# Substitutions in a nanobody against a DUF7674 domain protein

The target is a DUF7674 domain-containing protein from Zooshikella ganghwensis, and the sequence used may represent one domain of it.

Target sequence: MSQSEFVYKLLSVCGGISSRWAGHLEFWEGEEAGHYNDMAVIVSYVVDSRVNNATDEFEVIFAIVEDAVNSSIRDTSELAIIGFLEGILLVGSHKGLTSKDFNDWLGVASNKSILELEQYFEGNT

The binder is a 124-residue nanobody with three binding loops, CDR1 to CDR3.

Starting sequence: QVQLVESGGGLVQAGGSLKVSCAASGRTSSILGMAWFRQAPGKEREFVSGISKVGNLFYADSVKGRFTISRDNTKNTVSLQMDSLKPEDTAVYYCAALVPTRNSRGLVVVDLYWGQGTQVTVSS

Folding the sequences together gives this model.
């Protein structure tokens, strides 16, 4: 699974993302945002959805993320871990969330990646 | 279980226009979104444009402002209107449908199902 396929899969299942995505494209008009900047928009949407307890899409969202974490394409697995999983932890922390607020939807590989990220953050404090 | 048939490819001069269409059949009620990807010779398949089940529209930066994705009232046919075509747009254009399933352990698996593709050739 390529990075562009991964980003599209997530966008297609985020039913309320349209206005955020339009603003993102407008901000980058005439330039390529890159997939990490694309992912930041998706992360913001997912975190706000969790804050509002609007989680109906999460089973599908996190299944797509789990598949990307397990991708043999290193750029895609890195985008899933650093772009998405680290992103929801960092952005979520500013909104009073922790990794526990996503546990119901984390697959095995995603959960392992989150535990490794949390250990790294604790080791650098 | 989902079949996709592309049509409308062909040869067009640079600066011209072309419309490709995709009809989905079979178990279409589970489709979460439909998209166009393309593959030029010697390149990887890349995202071009997509439409979600709820009608959200997405475009790759390289085609934004030149291409328009649309869906019919049944939501089983998507079309890609391609204007201001460039030689760089020459590729096989693939229709894709995003479909969730559950495996034998009850875990969700989300895959793209692909059509056979239609050739678009833009001459200089």
């Amino acid at each position: 699974m390529s990075q562009s396929e991964f980003v599209y899969k997530l966008l297609s299942v985020c039913g309320g993302i349209s206005s955020r995505w339009a603003g993102h494209l407008e901000f980058w008009e005439g330039e390529e945002a890159g997939h990490y900047n694309d992912m930041a928009v998706i992360v913001s949407y997912v975190v706000d959805s969790r804050v509002n307890n609007a989680t109906d899409e999460f089973e599908v969202i996190f299944a797509i993320v789990e598949d990307a974490v397990n991708s043999s394409i290193r750029d895609t697995s890195e985008l899933a871990i650093i772009g998405f999983l680290e992103g929801i932890l960092l952005v979520g922390s500013h909104k009073g969330l922790t990794s526990k607020d996503f546990n119901d939807w984390l697959g095995v590989a995603s959960n392992k990646s989150i535990l490794e990220l949390e250990q790294y953050f604790e080791g650098n404090t | 279980q989902v079949q996709l048939v592309e049509s409308g490819g062909g040869l067009v001069q640079a600066g011209g226009s072309l419309k490709v269409s995709c009809a989905a059949s079979g178990r279409t009620s589970s489709i979460l979104g439909m998209a166009w990807f393309r593959q030029a010779p010697g390149k990887e398949r890349e995202f071009v444009s997509g439409i979600s089940k709820v009608g959200n529209l997405f475009y790759a930066d390289s085609v934004k402002g030149r291409f328009t994705i649309s869906r019919d009232n049944t939501k089983n046919t998507v079309s890609l209107q391609m204007d201001s075509l460039k030689p760089e747009d020459t590729a096989v254009y693939y229709c894709a449908a995003l479909v969730p399933t559950r495996n034998s352990r009850g875990l969700v698996v989300v895959d793209l199902y692909w059509g056979q593709g239609t050739q678009v050739t833009v001459s200089s």

The site is largely helical, spanning target residues Ser4 to Leu25 and Glu59 to Ile64, with Glu32 and Asp38 nearby. Numbering is sequential along each chain and follows no antibody scheme. All structures and outcomes are computational predictions, and none has been measured. Each round alters the working design, meaning the best sequence so far.

## Round 1: Gly33Phe, Gly50Pro and Leu112Asn

For the variant combining Gly33Phe, Gly50Pro and Leu112Asn, binding probably deteriorates sharply. In the starting design, the glycines of CDR1 and CDR2 graze target Tyr8, while CDR3's Leu112 rests against target Glu5, Tyr8 and Lys9. The variant has no reliably modelled placement, so its contacts are unknown. Crowding near Tyr8, backbone strain from proline and lost leucine packing are all possible causes.

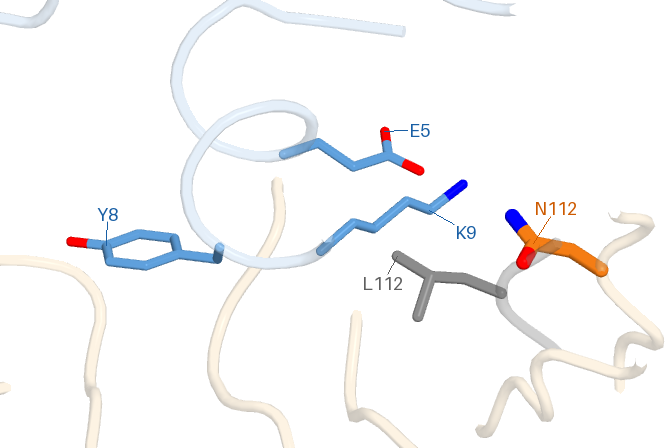
Leu112Asn beside target Glu5, Tyr8 and Lys9, with the old side chain gray, the new one orange and target residues blue. Only one of the repeated predictions is pictured each time, with dashes for its possible hydrogen bonds; the discussion ignores those that don't recur across predictions.

## Round 2: Phe58Trp

The binder is altered by Phe58Trp in CDR2, and its predicted grip loosens. Phenylalanine lies against target Leu11, Ile17 and Trp21. Tryptophan exchanges Ile17 for Val7, Tyr8 and Asp38, but binder Phe37 leaves Tyr8 and binder Lys64 leaves Leu25. The larger ring may fit this mostly hydrophobic patch only by displacing its neighbours.

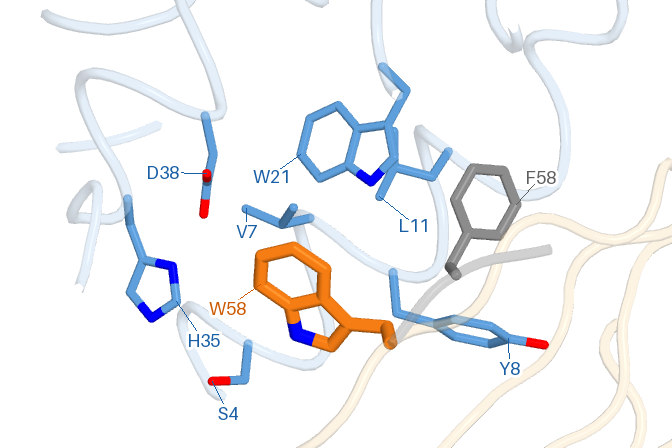
Phe58Trp among target residues including Val7, Tyr8, Leu11, Trp21 and Asp38.

## Round 3: Met34Phe

Met34Phe, in CDR1, is expected to leave binding about as it is, and is not retained. Both residues hydrogen-bond to target Tyr8 through their backbone, which probably explains the tolerance. Some contacts lapse elsewhere at little apparent cost, including binder Asn56's hydrogen bond to the backbone of target Gly15.

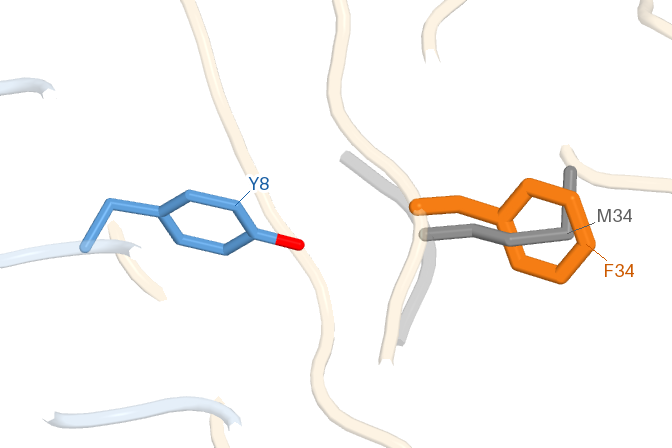
Met34Phe beside target Tyr8.

## Round 4: Leu32Trp, Met34Phe and Ala35Tyr

As far as predicted binding goes, the CDR1 combination of Leu32Trp, Met34Phe and Ala35Tyr is severely detrimental. Trp32 presses on target Val13 and Val60, which leucine only brushes. However, position 34 loses its backbone bond to target Tyr8, and Tyr35 hydrogen-bonds to target Ser12 instead of packing on Tyr8 as alanine does. Since Met34Phe alone is tolerated, the other rings or their combined bulk may dislodge the loop.

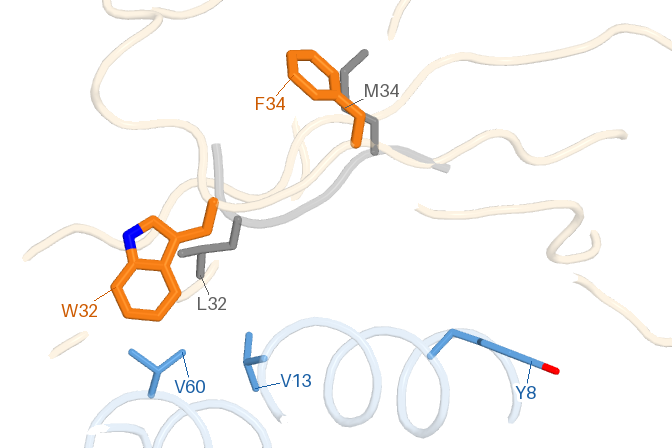
Leu32Trp and Met34Phe with target Tyr8, Val13 and Val60.

## Round 5: Phe58Met

Against the working design, Phe58Met likely ties on binding, so phenylalanine stays. The binder shifts, and the flexible methionine keeps target Trp21 while trading Leu11 and Ile17 for Ser4, Val7 and Tyr8. Framework Phe47 also reaches target Ser4 and Glu5. An aromatic ring thus seems dispensable at position 58.

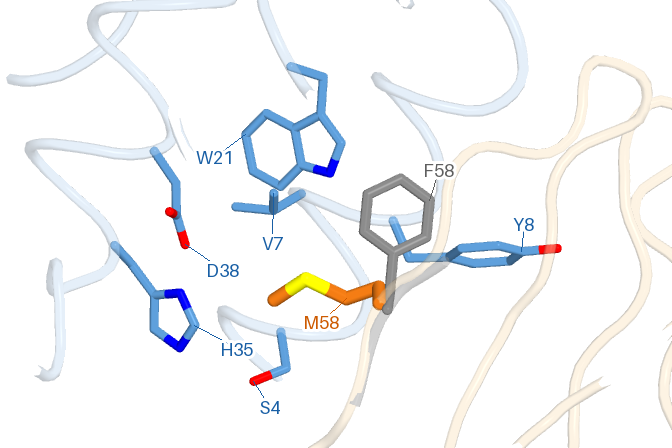
Phe58Met, with the old binder laid onto the new pose, near target Ser4, Val7, Tyr8 and Trp21.

## Round 6: Asn56Gly

Variant Asn56Gly shows a loss in computed affinity. This CDR2 asparagine hydrogen-bonds to the backbone of target Gly15 and lies against Ser18, whereas glycine retains only a faint touch on Ser18. Because the Gly15 bond also disappears in the neutral rounds 3 and 5, the cost more plausibly comes from weaker Ser18 contact or a more flexible loop.

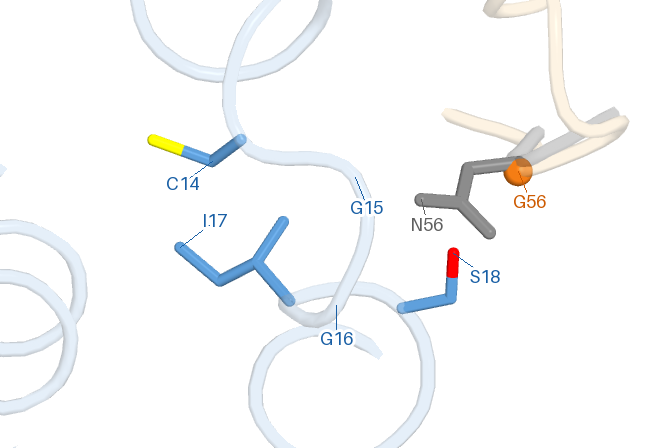
Asn56Gly beside the target stretch from Cys14 to Ser18.

## Round 7: Ser30Asp, Pro100Val and Leu112Asp

With Ser30Asp, Pro100Val and Leu112Asp together, binding probably improves, and this variant becomes the working design. Position 30, in CDR1, makes no lasting target contact before or after. In CDR3, Val100 packs against target Val60, where proline has no stable contact. Asp112 replaces leucine's packing with a salt bridge to target Lys9, although it sits near the like-charged Glu5.

The binder also shifts, and the backbone of its Gly33 gains a hydrogen bond to target Tyr8. The hydrophobic contact and the charge pair are both plausible contributors, but no substitution can be credited individually.

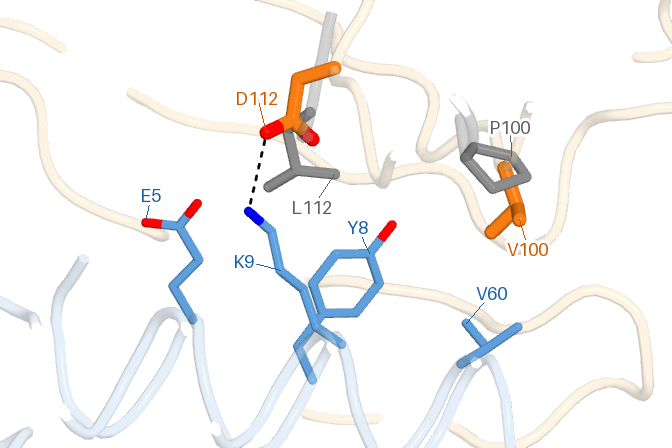
Leu112Asp and Pro100Val with target Glu5, Tyr8, Lys9 and Val60.

## Round 8: Leu98His

Introducing Leu98His into CDR3 loosens the modelled grip. Leucine rests on target Lys9, and histidine touches both Lys9 and Tyr8. Meanwhile, the backbone bonds from binder Gly33 to Tyr8 and from binder Leu57 to target Trp21 disappear. The rigid, polar ring may suit lysine's hydrocarbon stem less well and unsettle the surrounding fit.

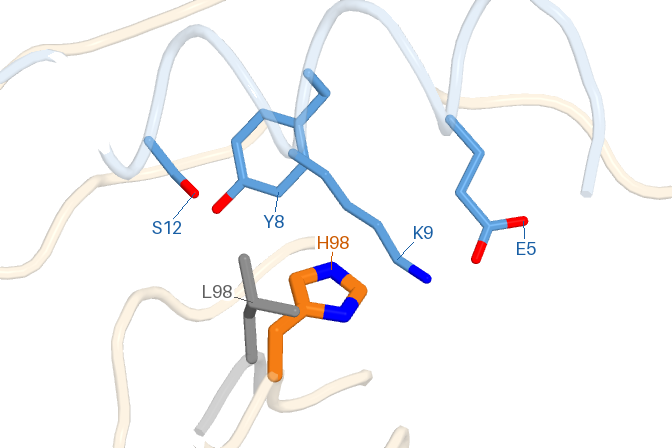
Leu98His near target Glu5, Tyr8, Lys9 and Ser12.

## Round 9: Leu57Thr, Val100Ile and Arg102Lys

Together, Leu57Thr, Val100Ile and Arg102Lys are expected to weaken binding greatly. Position 57, in CDR2, loses its backbone bond to target Trp21, while Ile100 keeps valine's contact with Val60. In CDR3, the shorter Lys102 fails to maintain arginine's salt bridge to target Glu59, despite its equal charge. Binder Asn56 also leaves Ser18. These separate losses may add up, though their shares are unknown.

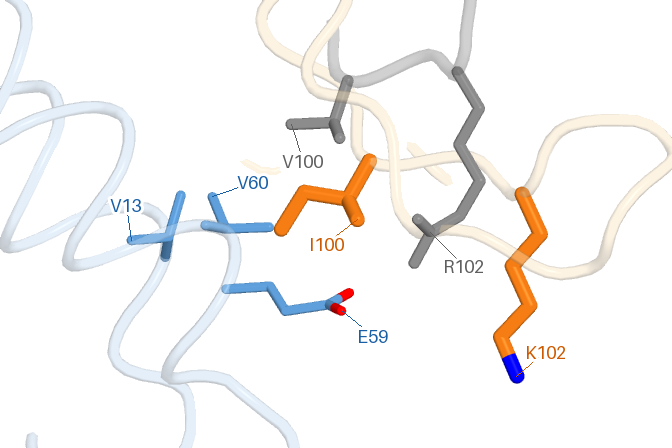
Val100Ile and Arg102Lys with target Val13, Glu59 and Val60.

## Round 10: Phe58Trp, Val100Ile and Asp112Pro

The combination of Phe58Trp, Val100Ile and Asp112Pro is highly detrimental to predicted binding. Trp58 keeps target Leu11 and Trp21 but trades Ser4, Val7 and His35 for Tyr8 and Asp38. Ile100 still meets Val60. Pro112 only skims target Glu5 and cannot form the Lys9 salt bridge. That loss may compound the cost of tryptophan seen in round 2.

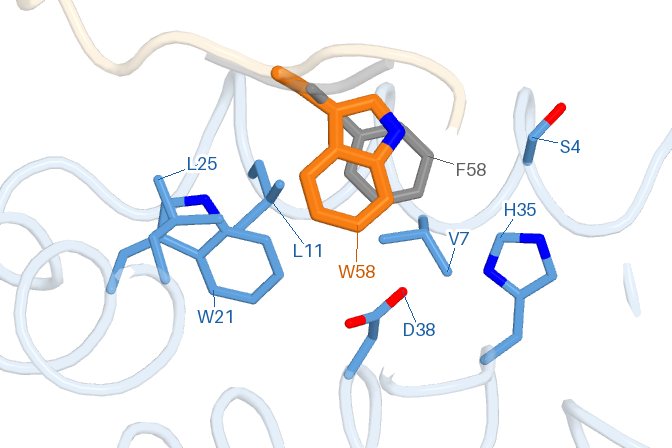
Phe58Trp among target residues including Ser4, Val7, Leu11, Trp21, His35 and Asp38.

## Round 11: Val100Ile

Against the working design, Val100Ile alone likely loses on binding. Both side chains pack against target Val60, so the contacts do not explain the difference, although space for an extra carbon may be limited. This substitution may therefore account for part of the losses in rounds 9 and 10.

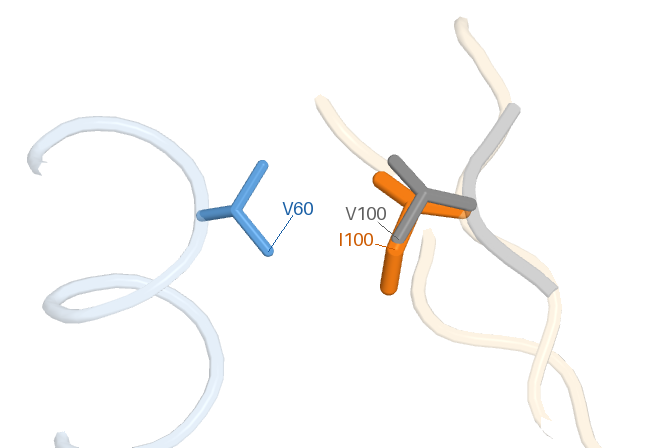
Val100Ile beside target Val60.

## Round 12: Phe58Leu

Variant Phe58Leu gains computed affinity and is carried forward. Phenylalanine here touches target Ser4, Val7, Leu11, Trp21 and His35, whereas leucine concentrates on Ser4, Val7 and Tyr8. Binder Leu32 also settles against Ser12. With tryptophan unfavorable and methionine neutral on the starting design, a compact, branched side chain appears to fit this helix best, even though it reaches fewer residues.

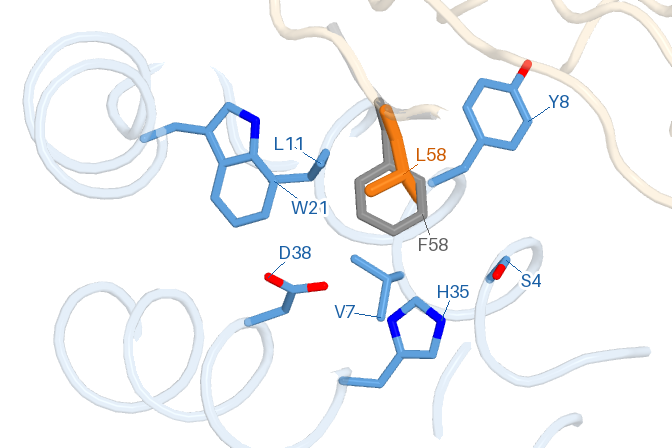
Phe58Leu among target residues including Ser4, Val7, Tyr8, Leu11, Trp21 and His35.

## Round 13: Val110Leu

For the Val110Leu variant, binding probably persists essentially unchanged, and valine is kept. This CDR3 position packs against target Ile64, and leucine extends the contact to Ala63. The hydrophobic patch seems to accept either side chain without rewarding the added reach.

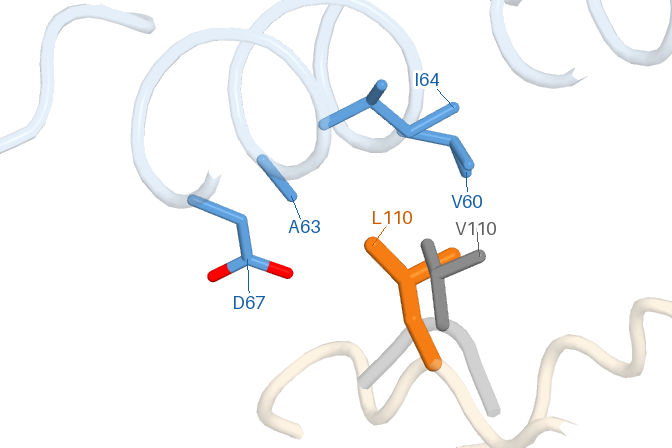
Val110Leu near target Val60, Ala63, Ile64 and Asp67.

## Round 14: Leu32Pro

The binder is altered by Leu32Pro, which tightens its predicted grip and joins the working design. Leucine touches target Ser12 and Val13, but proline keeps only Ser12, and binder Lys64 loses a hydrogen bond to the backbone of target Glu31. These contacts do not account for the gain. Proline may instead stiffen CDR1 just ahead of the backbone segment that binds target Tyr8.

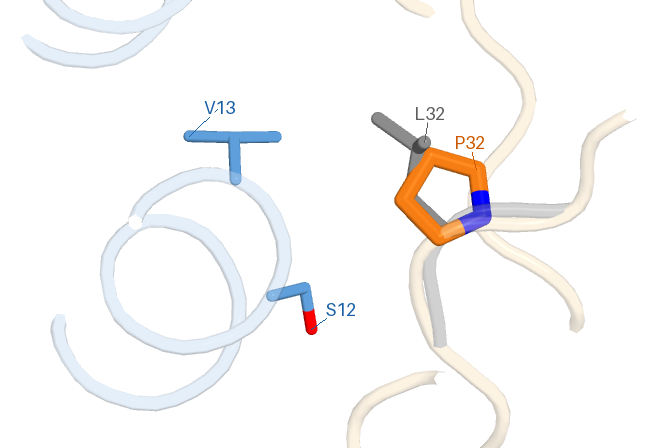
Leu32Pro beside target Ser12 and Val13.

## Round 15: Gly33His, Met34Ile and Leu107Ile

Gly33His, Met34Ile and Leu107Ile together are expected to weaken binding drastically. Positions 33 and 34 both lose their backbone bonds to target Tyr8. His33 instead meets Ser12 and Val13, and the shifted binder lifts its Pro32 and Ser52 off Ser12. In CDR3, position 107 loses a marginal contact with target Glu59. As in round 1, a ring at position 33 is suspect, but it is never tested alone.

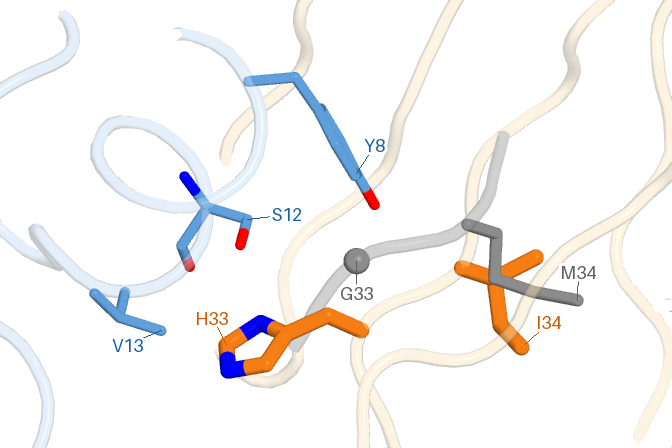
Gly33His and Met34Ile with target Tyr8, Ser12 and Val13.

## The resulting design

The best design, from round 14, carries Ser30Asp, Leu32Pro, Phe58Leu, Pro100Val and Leu112Asp. Its interface is modelled with confidence, and its predicted binding is far better than that of the starting design.

Final sequence: QVQLVESGGGLVQAGGSLKVSCAASGRTSDIPGMAWFRQAPGKEREFVSGISKVGNLLYADSVKGRFTISRDNTKNTVSLQMDSLKPEDTAVYYCAALVVTRNSRGLVVVDDYWGQGTQVTVSS

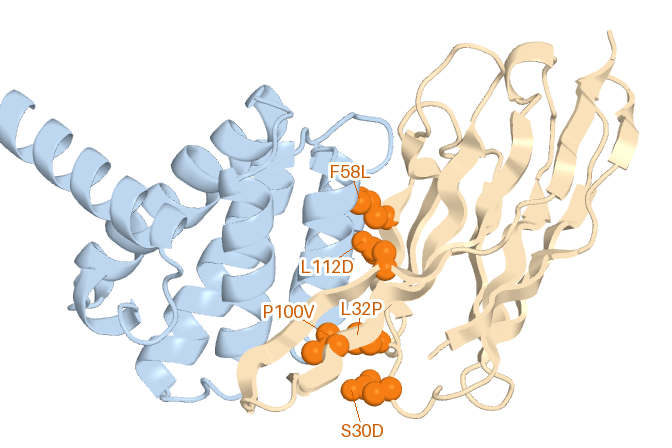
The final complex, with the target pale blue, the binder pale orange and side chains that differ from the start as orange spheres.

## What the target wants from a binder

The predictions favor a close fit around target Tyr8, with backbone hydrogen bonds from binder Gly33 and Met34 and packing from Ala35, Phe47 and a compact leucine at 58. Alongside, they favor proline at 32 against target Ser12, asparagine at 56 against Ser18, and a backbone bond from position 57 to Trp21.

In CDR3, the preferred hydrophobic residues are leucine at 98 against target Lys9, valine at 100 against Val60, and valine or leucine at 110 against Ile64. Salt bridges from binder Asp112 to Lys9 and from Arg102 to Glu59 complete the interface, although neither is tested in isolation.

The predictions disfavor tryptophan at 58, glycine at 56, histidine at 98 and isoleucine at 100. Combinations placing large rings at 32, 33 or 35 also fare poorly. Throughout, fit appears to matter more than how many target residues a side chain reaches.